# Variants of a minibinder against a bacterial YbjN domain-containing protein

The target is a YbjN domain-containing protein from bacteria.

Target sequence: MKTKEDIEGYLIRLELPFEEVEDGLWVIHDDISHVDNIVVLYDPPIVVFRVKLMEVPTQRREEFFELLLRFNATHMIHGAYGIENGNVVIIDTLQAENLDFNEFQASVEALSLAIAQDYDTLAAFRSPTTS

Starting binder sequence: GPLTPRQKIALQALEAFEKYAKLHNAKLDFKYDEDGNPYALIWRYNKKGEIETVRTFYALAKIVMNQ

Modelled complex:
Amino acid sequence: MKTKEDIEGYLIRLELPFEEVEDGLWVIHDDISHVDNIVVLYDPPIVVFRVKLMEVPTQRREEFFELLLRFNATHMIHGAYGIENGNVVIIDTLQAENLDFNEFQASVEALSLAIAQDYDTLAAFRSPTTS
Amino acid sequence: GPLTPRQKIALQALEAFEKYAKLHNAKLDFKYDEDGNPYALIWRYNKKGEIETVRTFYALAKIVMNQ
């Protein structure tokens, strides 16, 4: 079982700015447009990666939800889009047992790339149409 | 013919790397480190005209670079 200290060691190895905001809860700062923070939680036997992207739109919701499901099938190397408390999130959950740096790094990288790839497309649904 | 699942994932990852670089006004290079590990380098010139690394990607760069 990887320890909290092992996970902090992985965070240091990433060479990304991060801070511990509560015991076993870190925020990685990734300078991706419109998204400030990737949250990492050490909650054995799991490690959870979470990003809040935006509020769920008030219009074109069926089209929007279908798009999220399509992205889950086509764009997500690790993790999945979901809805939590009225917000679009990406969540990836790993087992702490035998978690190595490559797997940890892959989850962080996948969230960063998904945000970079998809944010603007999803954000377009939050604006009223002009026609 | 149609792309295989492996090819689709590789193209998607490449598009994501290119988008990441564009969002940071940066360039994308695929390289190998001293130990032969493949990685994606996102870099730009800073305000002083010096090269700065914006970010590197190791784990997911393999999807693009390992055929």

None of these binders has been made or assayed, and all structures and binding effects are computed predictions.

## A16M/F57Y

In the starting binder, A16 on helix 1 rests against target L113 and forms a backbone hydrogen bond to Q117, while F57 on strand 3 covers target E109, S112 and L113. Predicted affinity following A16M/F57Y turns out lower, so the starting design remains the running best.

M16 touches target L113, A114 and Q117, and Y57 adds a hydrogen bond to target S112, but binder Y20 loses its hydrogen bond to target D30. The extra bulk may shift the binder, although neither change can be singled out.

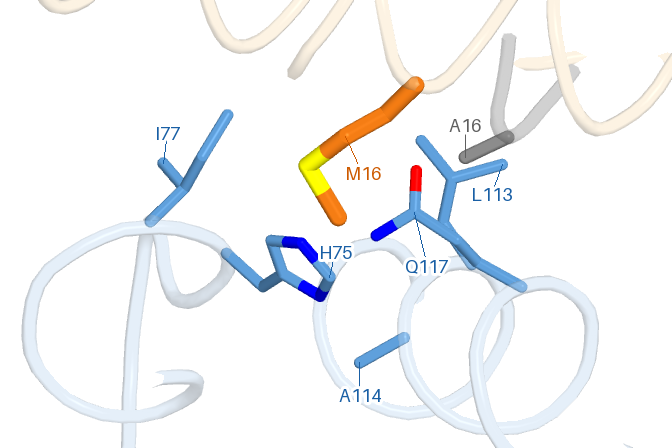
A16M (old side chain gray, new orange) beside target H75, I77, L113, A114 and Q117 (blue). Dashes in these pictures mark polar contacts in a single prediction; only those that persist from model to model count as bonds in the text.

## A16H/K19Y

This variant replaces binder A16, next to target L113 and Q117, and binder K19, which lies against target A116 and forms a salt bridge with D120. A16H/K19Y appears to impair modelled binding.

H16 hydrogen-bonds to target Q117, and Y19 contacts target A116 and Q117. The salt bridge disappears, as do the links from binder Y20 to target D30 and from binder I63 to target I77. These losses may outweigh what the rings add.

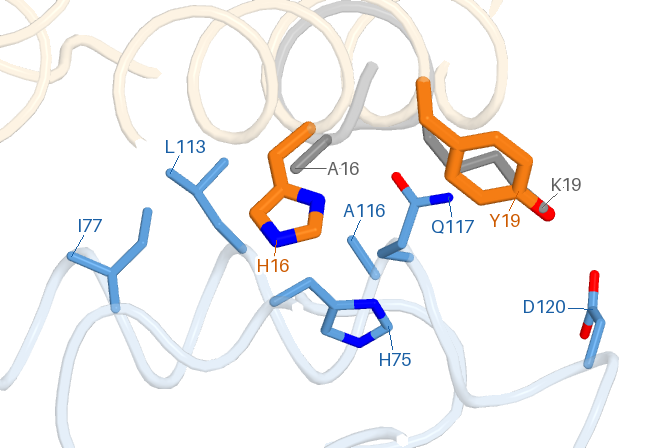
A16H/K19Y with target L113, A116, Q117 and D120.

## Y58R

Binder Y58, on helix 2, hydrogen-bonds through its backbone to target E109. The thing to know about Y58R is that it strengthens the predicted interaction, and this variant becomes the running best.

R58 keeps the same backbone bond, so the contacts do not explain the gain. A positive charge near the acidic target E109 may help, though no salt bridge is seen.

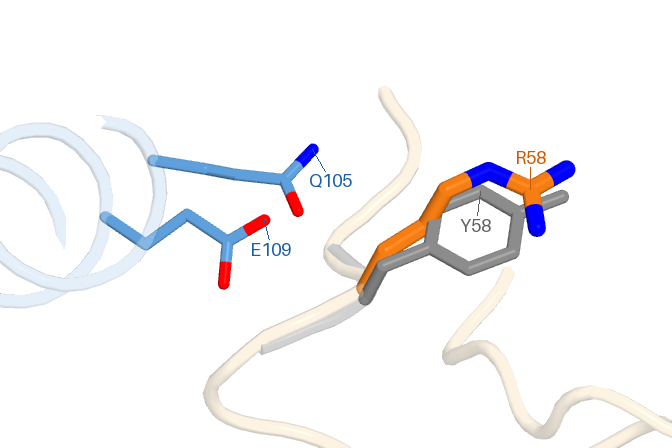
Y58R with target Q105 and E109.

## L60D

Binder L60, on helix 2, nestles among target I77, A106, E109, A110 and L113, with a backbone hydrogen bond to E109. Computed affinity following L60D turns out far lower than that of the running best.

D60 retains only the contact with target L113, and neighbouring binder A59 lets go of target Q105. A carboxylate is probably costly to bury in this largely nonpolar pocket, particularly beside target E109.

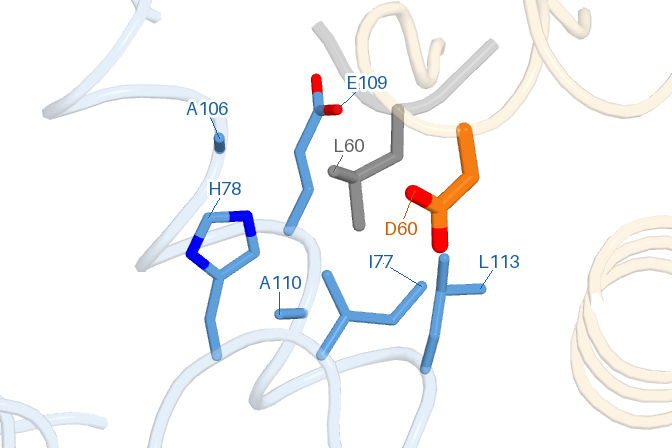
L60D with target I77, A106, E109, A110 and L113.

## R55Q

Binder R55, on strand 3, leans on target L16, forms a salt bridge with target D30 and hydrogen-bonds to target S112. R55Q appears to impair predicted binding severely.

Q55 only grazes target D30, and the hydrogen bonds from binder Y20 to target D30 and binder A59 to target Q105 are lost. Glutamine is polar, but it probably lacks the reach and charge to stand in for arginine.

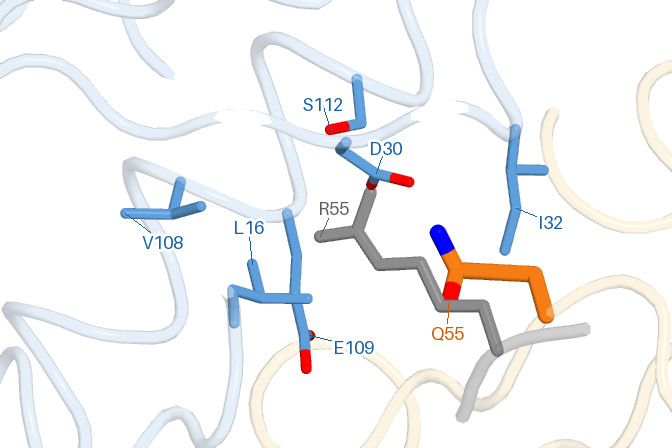
R55Q with target L16, D30, I32 and S112.

## A59K

Binder A59, on helix 2, touches target Q105 and A106 and makes backbone hydrogen bonds to target Q105 and E109. A59K weakens the modelled interaction.

K59 reaches target N102 and hydrogen-bonds to it, while the backbone bond to target Q105 is lost. The exchange may be unfavorable, but the contacts offer no clear explanation.

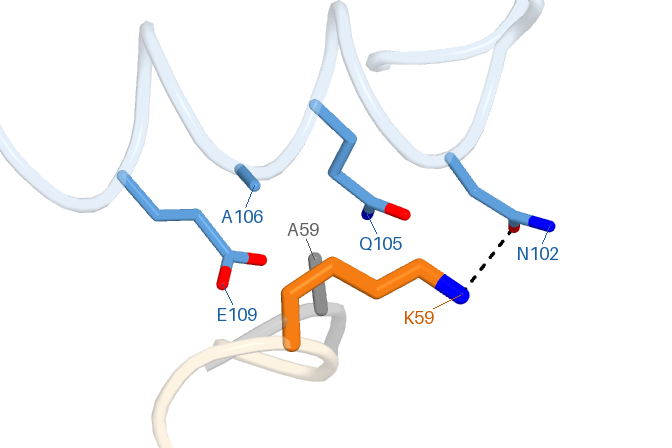
A59K with target N102, Q105, A106 and E109.

## Q12T/F57R

In the running best, Q12 on helix 1 contacts target H75, and F57 lies over target E109 and L113. Expected affinity following Q12T/F57R turns out far lower.

The binder can no longer be placed reliably, so no new contacts can be assigned. Loss of the aromatic cover over target L113 is a plausible cause, although this variant does not separate the two changes.

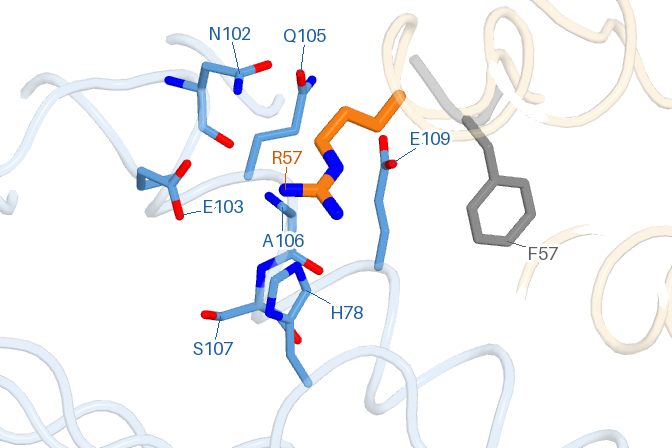
F57R, with the variant superposed on the earlier design's pose, near target H78, N102, Q105, A106 and E109.

## R55N/L60K

These changes replace binder R55, the partner of target D30 and S112, and binder L60, which fills the pocket lined by target I77, A110 and L113. R55N/L60K appears to impair computed binding greatly.

No dependable binding geometry emerges. Removing a salt bridge and introducing a charge into a nonpolar pocket could both contribute.

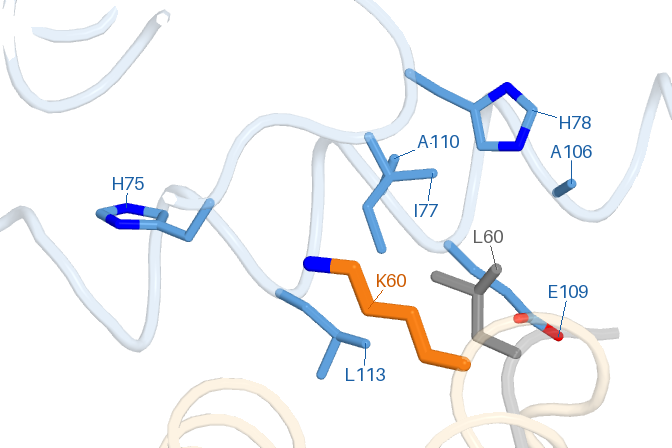
L60K with target I77, A106, E109, A110 and L113.

## R55H

Here histidine replaces binder R55, which engages target L16, D30 and S112. The main point about R55H is that it sharply weakens the predicted interaction.

H55 makes only glancing contact with target D30 and I32, and binder Y20 loses its hydrogen bond to D30. Shorter and mostly uncharged at neutral pH, histidine seems poorly suited to pairing with this aspartate.

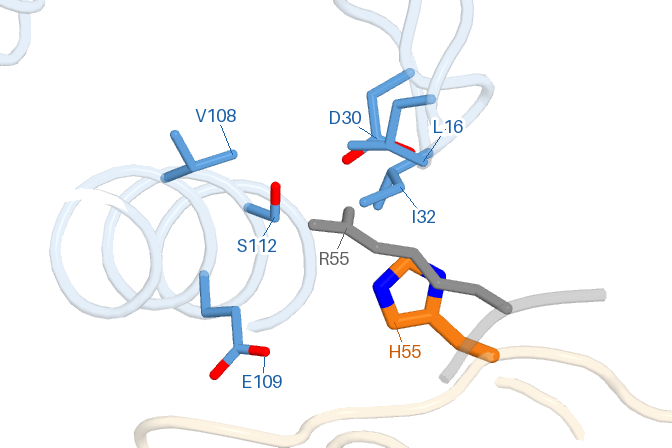
R55H with target L16, D30, I32 and S112.

## K62R/V64I

On binder helix 2, K62 hydrogen-bonds to target N102, whereas V64 has no persistent contact with the target. Modelled affinity following K62R/V64I turns out lower.

R62 keeps the bond to target N102, and I64 still finds no steady partner. Binder Y20 loses its bond to target D30, but the local contacts do not explain why these conservative changes carry a cost.

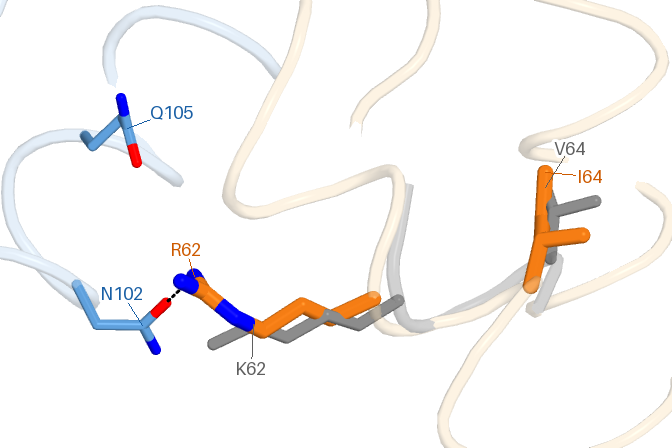
K62R/V64I with target N102 and Q105.

## A13F/R55L

Binder A13, on helix 1, just brushes target I77, while binder R55 pairs with target D30. A13F/R55L appears to impair predicted binding heavily.

The position of the binder becomes uncertain. Leucine cannot supply the polar bonds of arginine, and phenylalanine may crowd target I77, but the share of each is unknown.

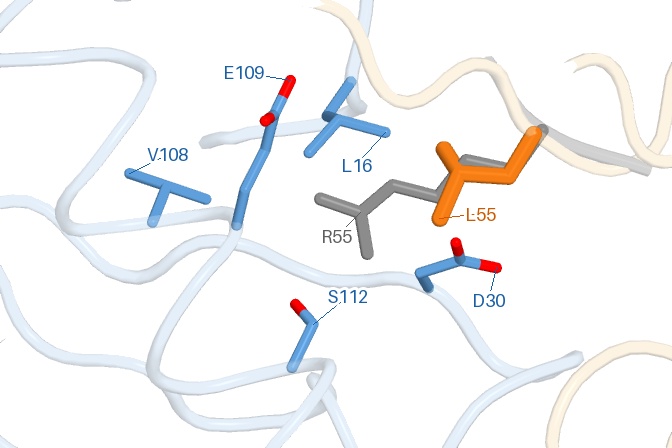
R55L with target L16, D30 and S112.

## F57R

Binder F57, whose ring rests on target E109 and L113, is now changed alone. F57R greatly weakens the computed interaction.

The model gives no trustworthy arrangement of the complex, showing that this change is sufficient for a large loss without Q12T. Although target E109 is acidic, the site seems to need a nonpolar surface against L113 more than an opposite charge.

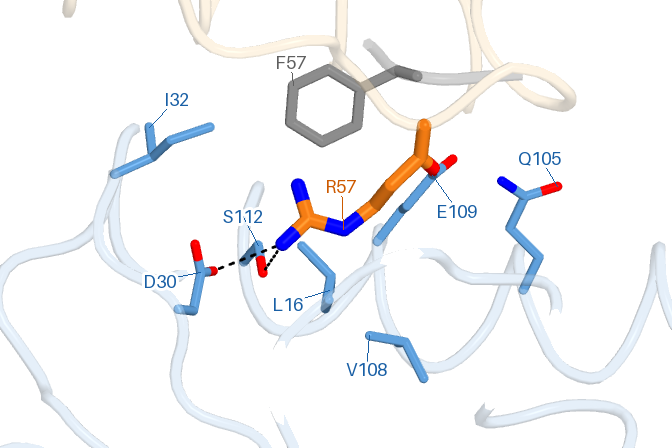
F57R with target Q105, V108, E109 and S112.

## A16I

The methyl group of binder A16 sits against target L113 and Q117. Predicted affinity following A16I turns out far lower.

No reliable complex is obtained. Branched isoleucine probably cannot fit where helix 1 approaches the target so closely, a reading consistent with the poorer variants containing methionine or histidine here.

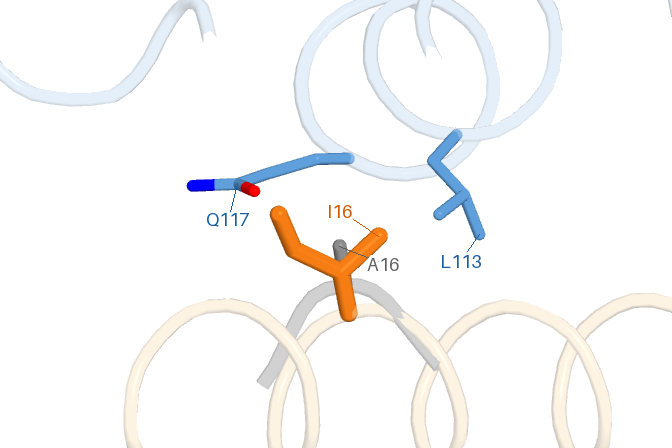
A16I with target L113 and Q117.

## K19F/R55V

In the running best, K19 only skims target A116, Q117 and D120, while R55 holds target L16, D30 and S112. K19F/R55V appears to impair modelled binding.

F19 settles against target A116 and Q117, but V55 scarcely reaches target I32 and makes none of the arginine's bonds. The decline is smaller than with R55Q or R55H. The new ring may partly compensate, though no variant isolates it.

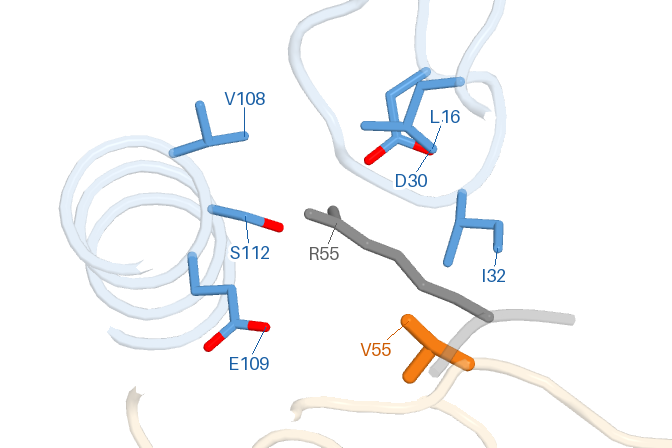
R55V with target L16, D30, I32 and S112.

## Q12T/A59Q

Binder Q12 touches target H75, and binder A59 sits against target Q105 and A106. The thing to know about Q12T/A59Q is that it strengthens the predicted interaction, so both changes join Y58R in the running best.

T12 keeps the contact with target H75. Q59 hydrogen-bonds to target N102 and Q105 while retaining its backbone bond to E109, and binder E15 and K19 gain hydrogen bonds to target Q117. A neutral amide, able to donate and accept hydrogen bonds, may suit this polar patch better than lysine does, but the gain belongs to the pair of changes.

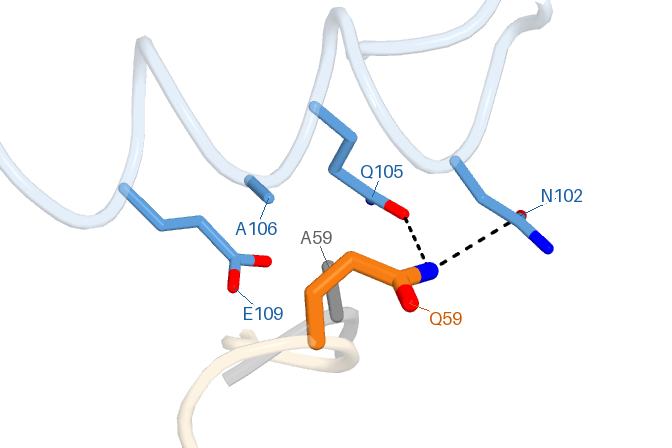
A59Q with target N102, Q105, A106 and E109.

## R55N

In the new running best, R55 contacts target L16 and hydrogen-bonds to target S112. Computed affinity following R55N turns out lower.

N55 keeps only marginal contact with target L16. Asparagine is probably too short to reach target S112, suggesting that the arginine's length matters even when no salt bridge is modelled.

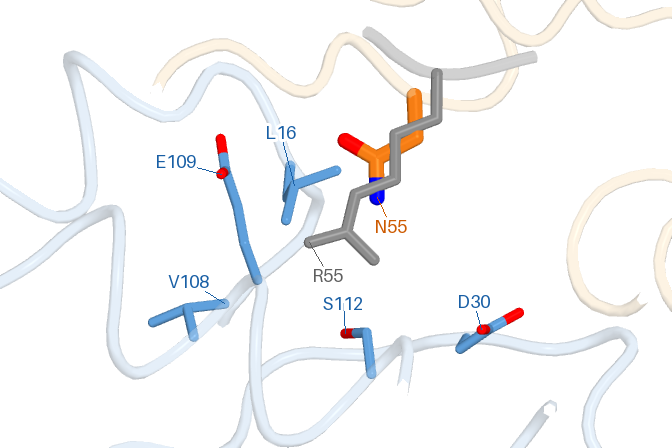
R55N with target L16, D30 and S112.

## E15S/R55M

Binder E15, on helix 1, hydrogen-bonds to target Q117, and binder R55 does so to target S112. E15S/R55M appears to impair predicted binding severely.

The binder adopts no well-defined position. Methionine is long but lacks the arginine's hydrogen-bond donors, and serine may fall short of target Q117, so either change could contribute.

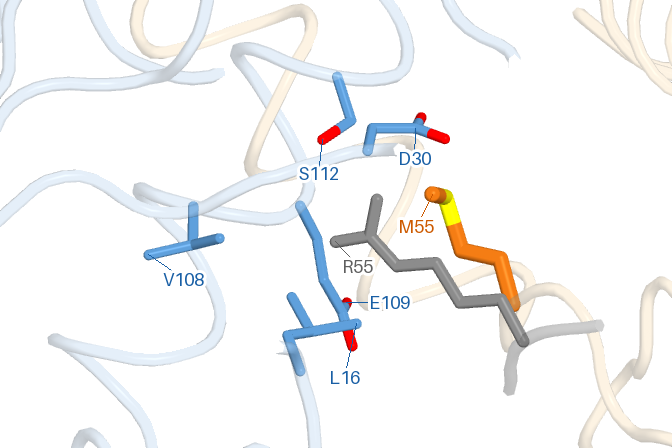
R55M, with the variant superposed on the earlier design's pose, near target L16, D30 and S112.

## L60M

Binder L60 occupies the pocket formed by target I77, A106, E109, A110 and L113. L60M strengthens the modelled interaction and is carried into the running best.

M60 keeps the backbone bond to target E109 and all the packing partners except A106. No new contact accounts for the gain. Flexible methionine may simply follow the pocket's shape better while keeping it nonpolar.

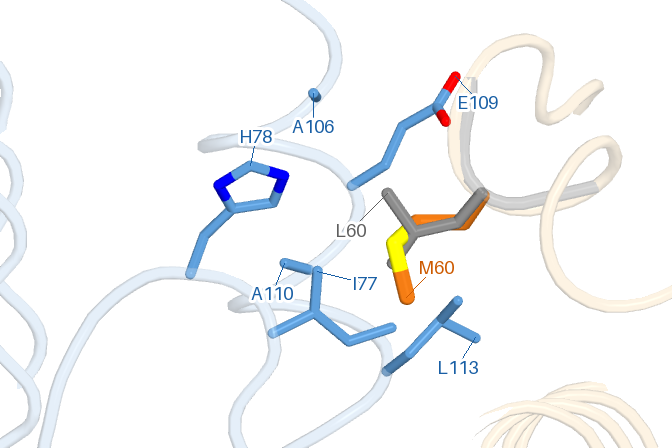
L60M with target I77, A106, E109, A110 and L113.

## L23F/R44I

Binder L23, on helix 1, rests on target A116, while binder R44, on strand 2, makes no lasting target contact. Expected affinity following L23F/R44I turns out far lower.

The complex is too uncertain for contacts to be read. The larger ring may crowd the interface, or the strand change may disturb the binder's own fold.

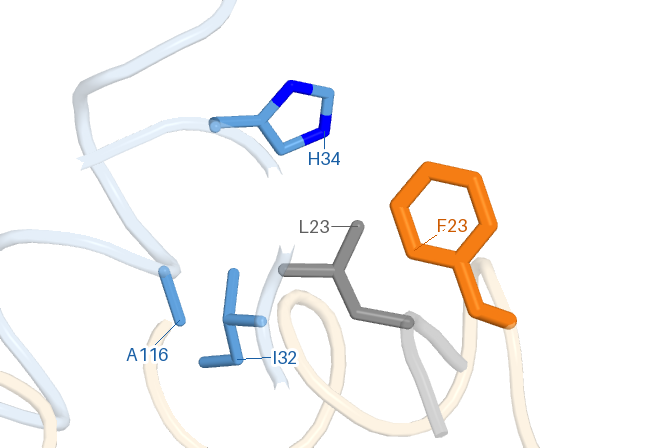
L23F, with the variant superposed on the earlier design's pose, near target I32, H34 and A116.

## Q12T/Y58R/A59Q/L60M

The best design overall carries Q12T/Y58R/A59Q/L60M. Its predicted binding is far better than that of the starting design, and its interface is modelled with confidence.

Final binder sequence: GPLTPRQKIALTALEAFEKYAKLHNAKLDFKYDEDGNPYALIWRYNKKGEIETVRTFRQMAKIVMNQ

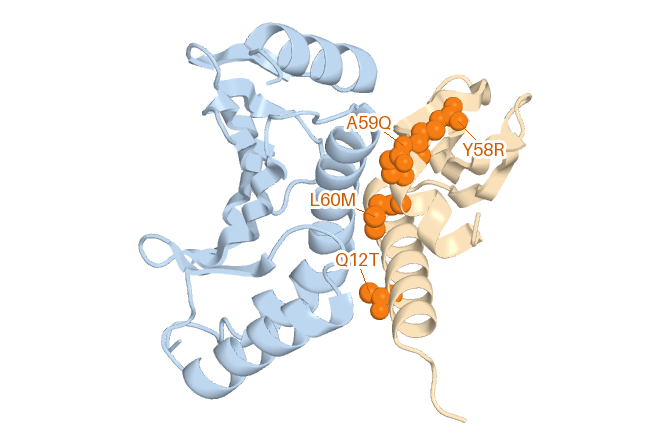
The final complex, with the target pale blue, the binder pale orange and the side chains that differ from the start as orange spheres.

## What the target wants from a binder

The predictions favor nonpolar cover over target I77, A110 and L113. Binder position 60 does best with methionine, ahead of leucine, and position 57 with phenylalanine. Position 16 appears to need a side chain as small as alanine, with binder F17 and Y20 completing the packing around target L113.

Around this core, the predictions favor arginine at binder position 55, where it can reach target D30 and S112, alongside the hydrogen bond from binder Y20 to D30. The backbone of binder residues 58 to 60 holds target E109. Arginine is preferred to tyrosine at 58, and glutamine at 59, facing target N102 and Q105, is favored in combination with threonine at binder position 12.

The changes to avoid, by these predictions, are replacing binder R55, enlarging A16, or introducing aspartate at 60, arginine at 57 or lysine at 59.